Scientist: The target is a putative endonuclease: MDKNKEEREVIKNNKTDDLHYIYMVECSDGSLYTGYTTDVERRLEEHNAGQGAKYTRGRIPVKLRHQESFKNRSQAQKREYEIKQLPRRKKEELID

The starting binder is a nanobody: EVQLVESGGGVVQPGGSLRLSCAASGFTFDVFLMSWVRQAPGKGPEWVSSIFGVNGTQLYADSVKGRFTISRDNSKNTLYLQMNSLRPEDTALYYCAKEAPLLGKKAYSSQGTLVTVSS

Folding the sequences together gives this model.
């Protein structure tokens, strides 16, 4: 019985430009925040500089705990909406 | 540990149909977006389809829209791919994968299931 013992290369489109992401961060108070971006690294820097969402401004630093990628904004925002509706215990299952 | 076991592959004529299954264990299946990925001989992996965990939103690559249907049964921890109107270019090893295909994280699958579309 073969098991999934090795990391496989993350599937790439023929072109990786214009990817759309959802992400979830853990804030300084332990709360979880879910958002959308086209550049996760830049968005984390914005949050941690106090230039992010209203929710996170009083709760920095934030730490990335989960992310997912999509081909377009509409797909990403649908998943963002789904994750935002989850109770905390279900959001925690997405971490690690 | 995460385990994904694919089945349902085989040889089929062009225009035919197959249904793939993926039995999942070792994680909370219903919260994760699940995906089908395929790899044709000598080519890199190609994303085929994804389905959201709770609300069941379905996403498809343009090359399979209208022909393939992704589904899941969260009570059985099972992911499915119904493939209709198969074409020779659909020939590939098909894997199921936990989560979105373009993250920098591991995409766990085991052996996959081979689909061959040939006269």
């Amino acid at each position: 019985m073969d098991k999934n013992k090795e990391e496989r290369e993350v599937i790439k489109n023929n072109k990786t430009d214009d990817l759309h992401y959802i992400y979830m961060v853990e804030c300084s108070d332990g709360s979880l925040y879910t958002g959308y971006t086209t550049d996760v690294e830049r968005r984390l820097e914005e949050h941690n500089a106090g230039q992010g969402a209203k929710y996170t401004r009083g709760r920095i630093p934030v730490k990335l705990r989960h992310q997912e990628s999509f081909k377009n904004r509409s797909q990403a925002q649908k998943r963002e909406y789904e994750i935002k509706q989850l109770p905390r215990r279900k959001k925690e299952e997405l971490i690690d | 540990e995460v385990q994904l076991v694919e089945s349902g592959g085989g040889v089929v004529q062009p225009g035919g149909s197959l249904r793939l299954s993926c039995a999942a264990s070792g994680f909370t299946f219903d919260v994760f977006l699940m995906s089908w990925v395929r790899q044709a001989p000598g080519k890199g992996p190609e994303w085929v389809s994804s389905i959201f965990g709770v609300n069941g939103t379905q996403l498809y690559a343009d090359s399979v829209k209208g022909r393939f249907t992704i589904s899941r049964d969260n009570s059985k921890n099972t992911l499915y791919l119904q493939m209709n109107s198969l074409r020779p270019e659909d020939t590939a090893l098909y894997y199921c994968a936990k989560e979105a295909p373009l993250l920098g994280k591991k995409a766990y699958s085991s052996q996959g299931t081979l689909v061959t579309v040939s006269s």

Where do they meet?

Colleague: Binder residues 28 to 32 lie against target helix residues K90, E93 and L94, and binder residues 52 to 55 against K78, R79 and E82. The binder's third loop, around 100 to 102, meets a strand at the target's E68 and S69, along with loop residues I11 and L19. Numbering is sequential along each chain, not an antibody scheme. All structures and outcomes here are computed, not measured.

Scientist: Call the best design so far the template. Where does F52I+K106N stand relative to it?

Colleague: Behind it, by prediction. Binder F52 rests against the target's F70, K78, R79 and E82. Isoleucine loses F70, and the binder shifts. Position 106 has no steady contact either way. The lost aromatic pairing is a plausible cause, but the changes aren't separated. The template stays.

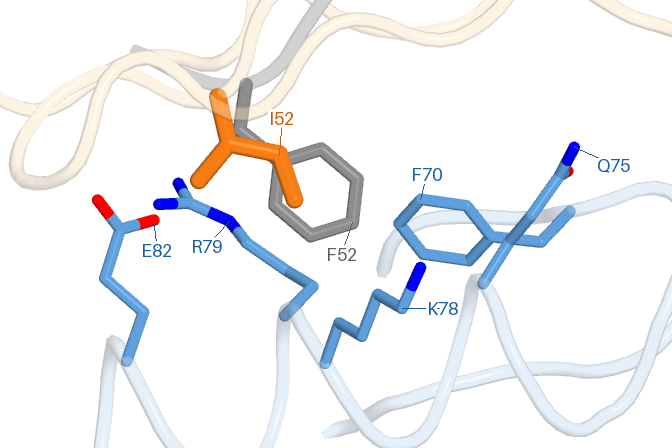
F52I, with the old side chain in gray, the new in orange, and target residues F70, K78, R79 and E82 in blue. Here and below, any dashes link polar atoms that lie close in one sampled model; some don't hold up in repeat predictions, and the text doesn't count them.

Scientist: If the template acquires G53E, which way would binding move?

Colleague: Sharply downward, the predictions say. Binder G53 only grazes the target's R79 and E82, and with glutamate no reliable complex emerges. There may be little room for a side chain, particularly an acidic one beside E82.

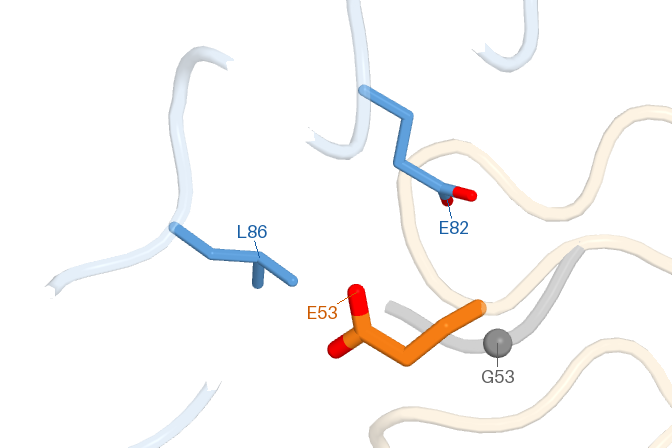
G53E, with target residues E82 and L86.

Scientist: How does N55I+L102V compare with the template?

Colleague: It probably matches it, so neither change is kept. Binder residue 55 retains its hydrogen bond to the target's E82, made through the backbone. Residue 102 trades the target's L19 and S69 for K71 as the binder repositions.

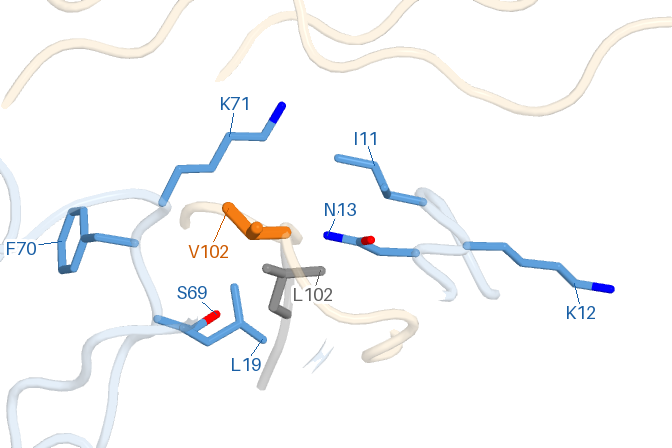
L102V, with target residues L19, S69, F70 and K71.

Scientist: Would G53D make a stronger or weaker candidate?

Colleague: Much weaker, as modelled. Where glycine sits close to the target's R79 and E82, aspartate leaves the binder without a dependable placement. The shorter acid fares like glutamate, consistent with crowding, repulsion or a backbone shape that needs glycine.

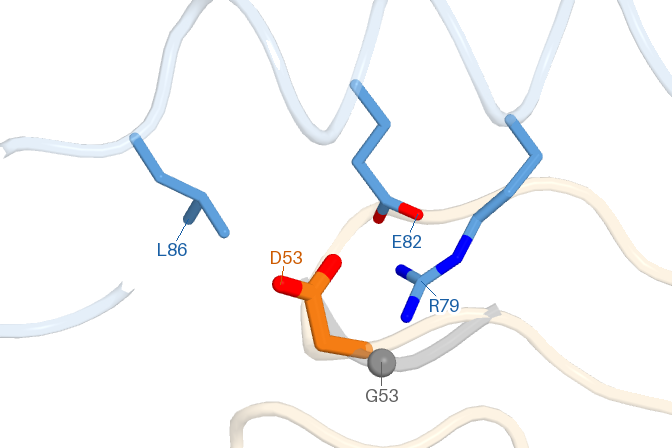
G53D, with target residues R79, E82 and L86.

Scientist: Does L33T+L102F compromise recognition of the target?

Colleague: No, predicted recognition is about the same. Binder residue 33 exchanges packing against the target's F70 for hydrogen bonds to E68 and R79. F102 leaves the target's L19 and spans S69, F70 and K71. The binder shifts, and its T28 loses a hydrogen bond to target E93, while its F32 lifts off that residue. Gains and losses may cancel, and the template stays.

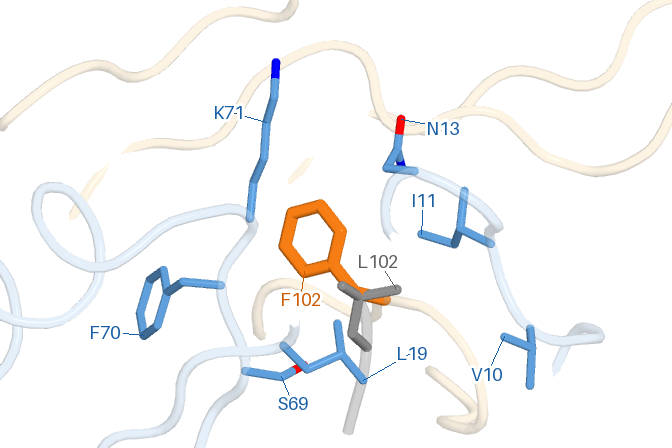
L102F, with target residues L19, S69, F70 and K71.

Scientist: Where does P101V stand?

Colleague: Level with the template in the predictions, and it isn't adopted. Proline contacts the target's I11 and shares a backbone hydrogen bond with it. Valine meets target V10 instead, while binder L103 reaches target L19, perhaps compensating.

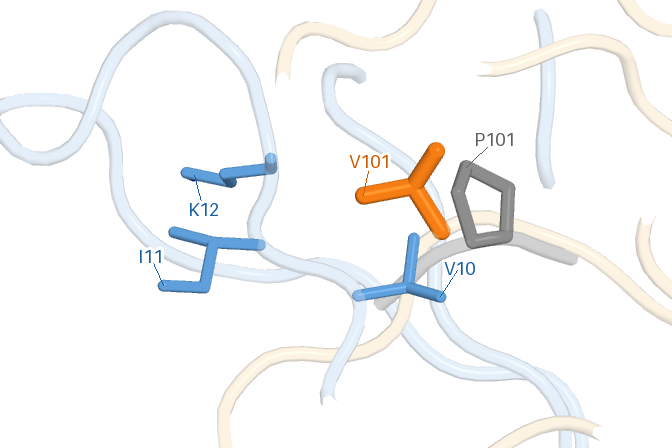
P101V, with target residues V10, I11 and K12.

Scientist: Suppose the template takes F52R. Which way does binding go?

Colleague: A steep fall is expected. The binder's ring lies among the target's F70, K78, R79 and E82, whereas arginine yields no trustworthy complex. Despite its charges, this patch seems to prefer a nonpolar face, presumably against F70 and the carbon stems of the long side chains.

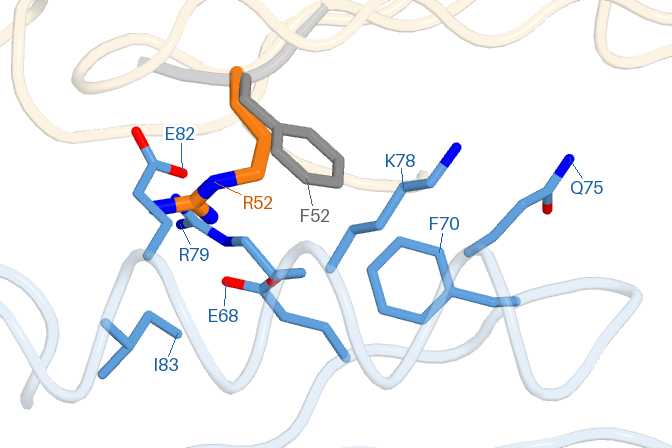
F52R laid onto the earlier design's pose, with target residues F70, K78, R79 and E82.

Scientist: Evaluate L102V alone against the template.

Colleague: It probably performs the same, so leucine remains. Valine gives up the target's L19 and S69 for Q67. The binder resettles, bringing its V31 against target E93 and its L103 against target K12, which may offset the loss.

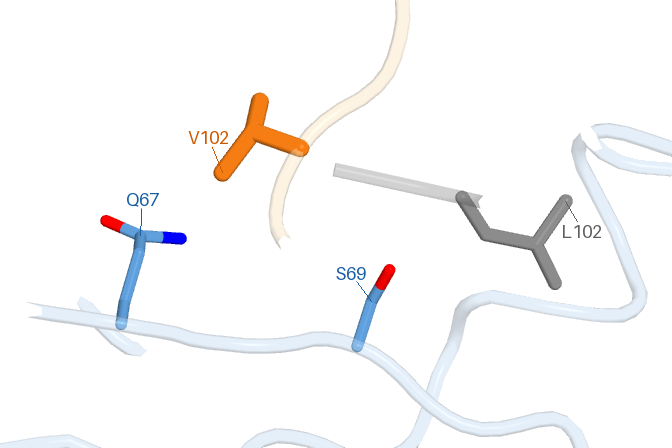
L102V, with the old binder laid onto the new pose and target residues Q67 and S69.

Scientist: Is L102F+K106G a stronger or weaker candidate?

Colleague: Stronger, by prediction, and it becomes the template. Where leucine touches the target's L19 and S69, phenylalanine lies along S69, F70 and K71, a strand surface that may suit a flat ring. The binder shifts, adding contact between its V31 and target E93. Residue 106 has no steady partner, though glycine could alter the loop's shape. This round can't divide the credit.

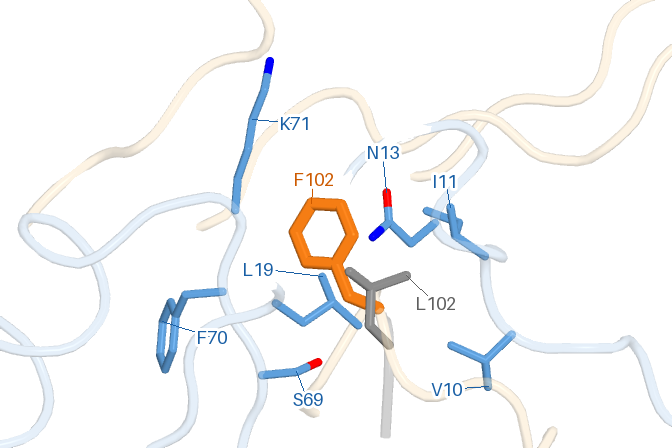
L102F, with target residues I11, L19, S69, F70 and K71.

Scientist: Does F102V compromise recognition in this template?

Colleague: No, modelled recognition is essentially unaffected. Valine keeps the target's F70 and K71 and loses S69. The ring alone therefore may not explain the previous gain, though F102 stays.

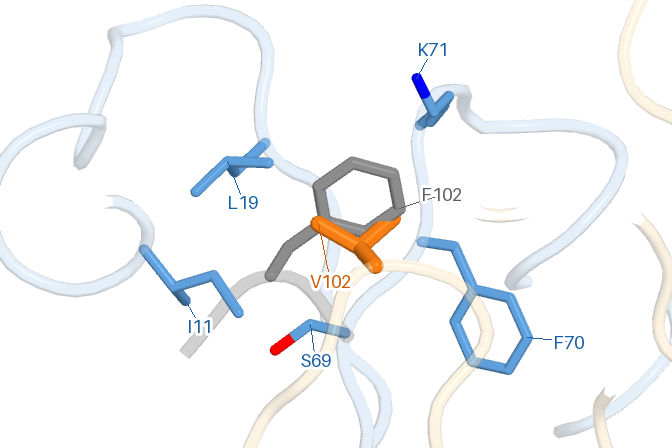
F102V, with target residues S69, F70 and K71.

Scientist: Where does L103D rank against the template?

Colleague: Ahead, as computed, and it is carried forward. Leucine only brushes the target's I11, Q67 and S69, and aspartate just as lightly meets L19, Y21, Q67 and S69. Binder A100 gains a backbone hydrogen bond to target S69. A small charged residue may suit this lightly buried position and help the loop settle.

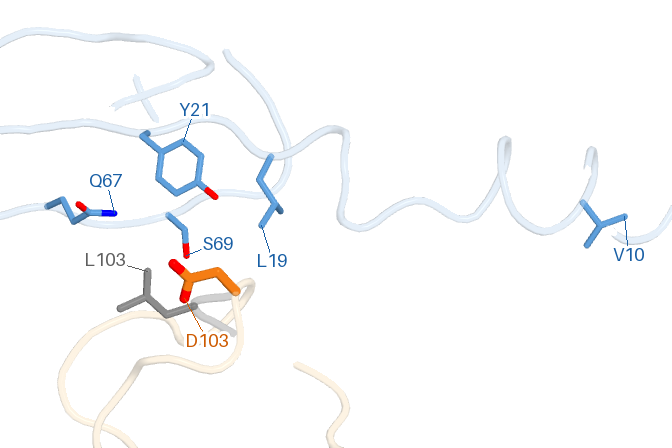
L103D, with target residues L19, Y21, Q67 and S69.

Scientist: With F32Y+F102V added, which way would binding move?

Colleague: Far downward, by prediction, so both are dropped. Binder Y32 keeps the target's E93 and L94 and adds a hydrogen bond to E93's backbone. V102 retains only target K71, losing L19, F70 and S69, including a backbone hydrogen bond. Valine is tolerated before D103 arrives, so the cost could come from tyrosine, from valine in the altered loop, or from both.

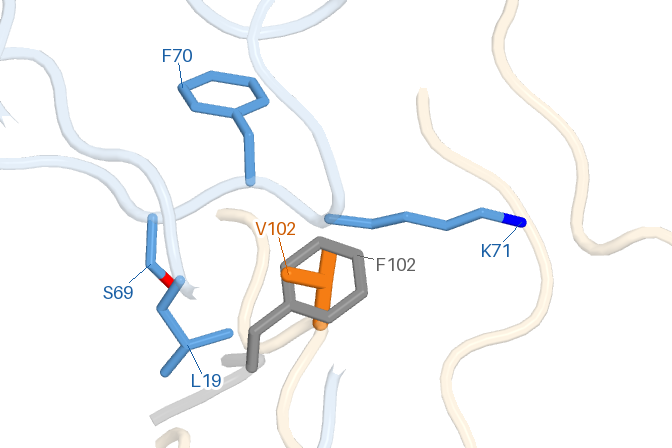
F102V, with target residues L19, S69, F70 and K71.

Scientist: How does V31D affect the binder?

Colleague: It probably underperforms the template by a wide margin. Binder V31 nestles against the target's K90, E93 and L94, with its backbone bonded to R79. Aspartate gives no reliable arrangement, possibly because it puts a negative charge against nonpolar L94 and acidic E93.

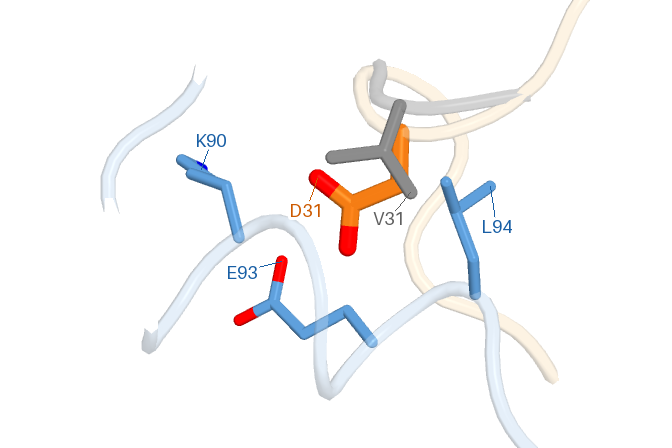
V31D laid onto the earlier design's pose, with target residues K90, E93 and L94.

Scientist: Would N55D be stronger or weaker?

Colleague: Neither; it is predicted to be equivalent, and N55 stays. The backbone bond and packing with the target's E82 persist, although two negative charges now sit close together. New binder contacts elsewhere, with target I11 and R8, may balance that.

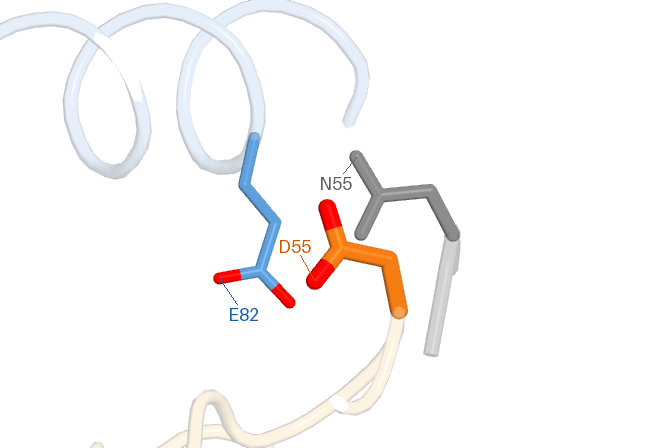
N55D, with target residue E82.

Scientist: Does A100N compromise recognition?

Colleague: No, predicted recognition improves, and this is the new template. Alanine bonds to the target's S69 through its own backbone, while asparagine makes a hydrogen bond to S69's backbone. An amide side chain is a natural partner for an exposed strand backbone, which may explain the gain.

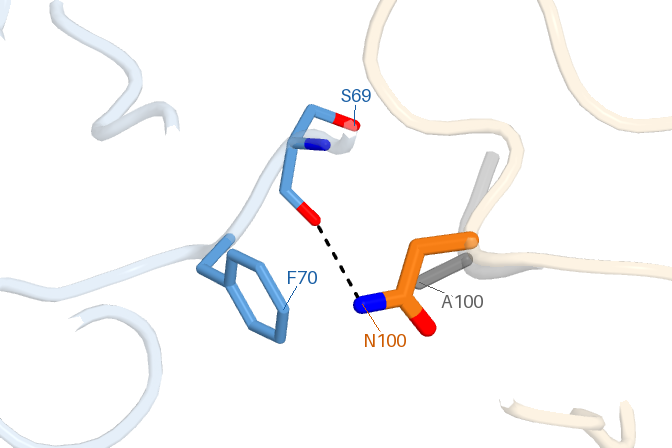
A100N, with the old binder laid onto the new pose and target residues S69 and F70.

Scientist: Where does D103L stand relative to that template?

Colleague: Behind, in the predictions, so aspartate stays. D103 now rests against the target's Y21 and S69. Leucine moves onto S69, F70 and K71 and adds a backbone bond, but the binder shifts and its F102 loses target L19 and S69. The two nonpolar neighbours may compete for one surface.

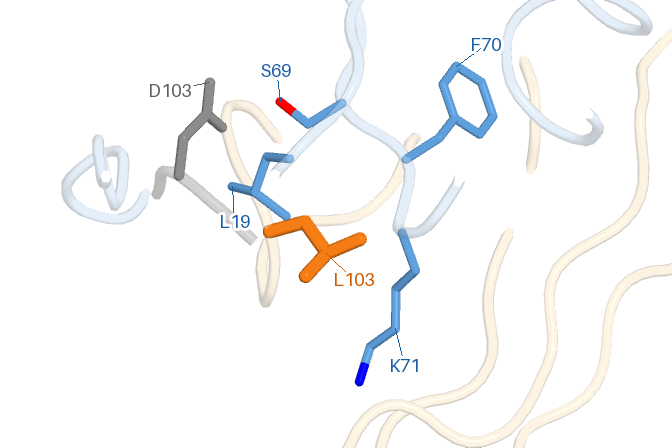
D103L, with the old binder laid onto the new pose and target residues L19, S69, F70 and K71.

Scientist: If the template acquires F102L, where does binding go?

Colleague: It is expected to fall, so the ring is retained. Both side chains contact the target's L19, S69, F70 and K71, but only phenylalanine reaches I11. That reach seems to matter in this version of the loop, even though the variant gains a hydrogen bond from binder T28 to target E93.

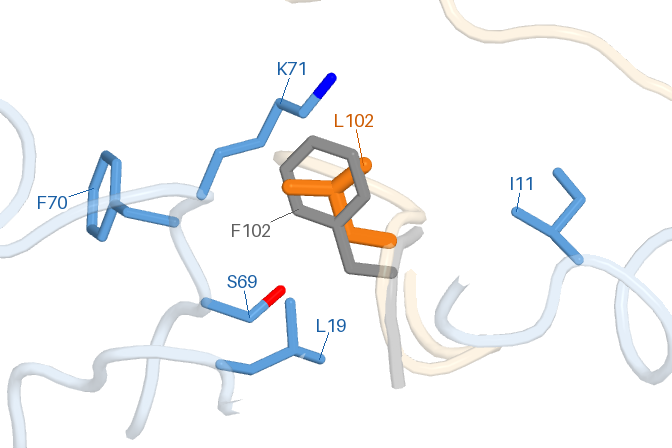
F102L, with target residues I11, L19, S69, F70 and K71.

Scientist: Evaluate A107K against the template.

Colleague: It probably matches it, and isn't kept. Alanine only skims the target's R8, and lysine finds no lasting partner, so the position appears to contribute little.

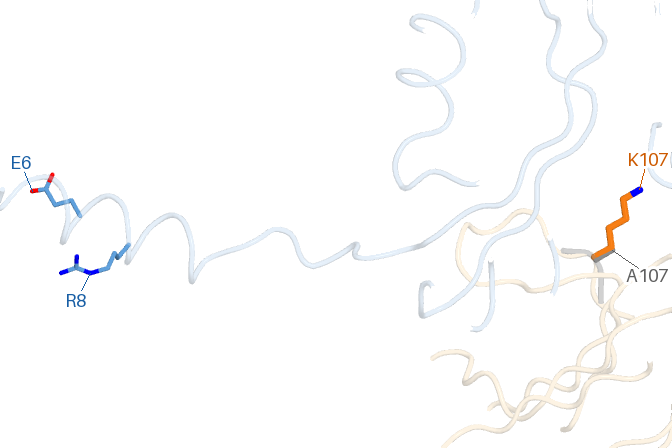
A107K, with target residues E6 and R8.

Scientist: Which design is best overall?

Colleague: The one carrying A100N+L102F+L103D+K106G. It is predicted to bind far better than the start, with a confidently modelled interface.

Its sequence is: EVQLVESGGGVVQPGGSLRLSCAASGFTFDVFLMSWVRQAPGKGPEWVSSIFGVNGTQLYADSVKGRFTISRDNSKNTLYLQMNSLRPEDTALYYCAKENPFDGKGAYSSQGTLVTVSS

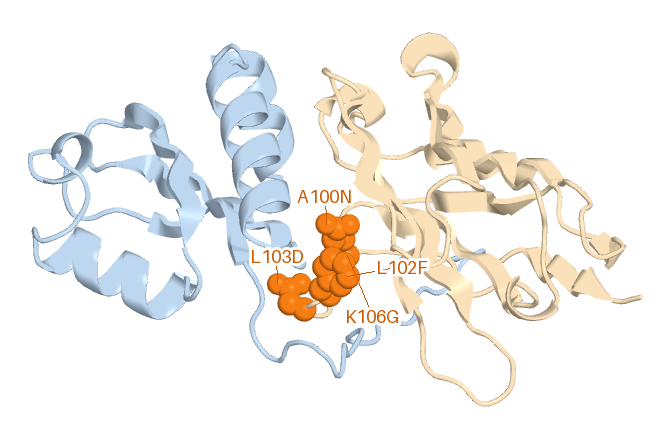
The whole final complex, with the target pale blue, the binder pale orange and side chains that differ from the start as orange spheres.

Scientist: What does this target want from a binder?

Colleague: Against the target's helices, the predictions favor nonpolar side chains: V31 beside K90, E93 and L94, and aromatic F52 across K78, R79 and E82, followed by glycine at 53. Binder F32 adds packing and D30 a salt bridge to target K90, though neither is tested alone. Binder residues 54 and 55 hold target E82 through their backbones, which may be why 55 accepts varied side chains.

Along the target's strand, they favor an amide at binder position 100 for S69's backbone, a ring at 102 reaching I11, L19 and S69 to K71, and aspartate over leucine at 103. G106 accompanies these, but its own contribution is unresolved. They argue against acids at 31 or 53, arginine at 52, and the pairs F52I+K106N and F32Y+F102V. Although the target's helical surface is rich in charges, the binder positions pressed closely against it are predicted to do best uncharged.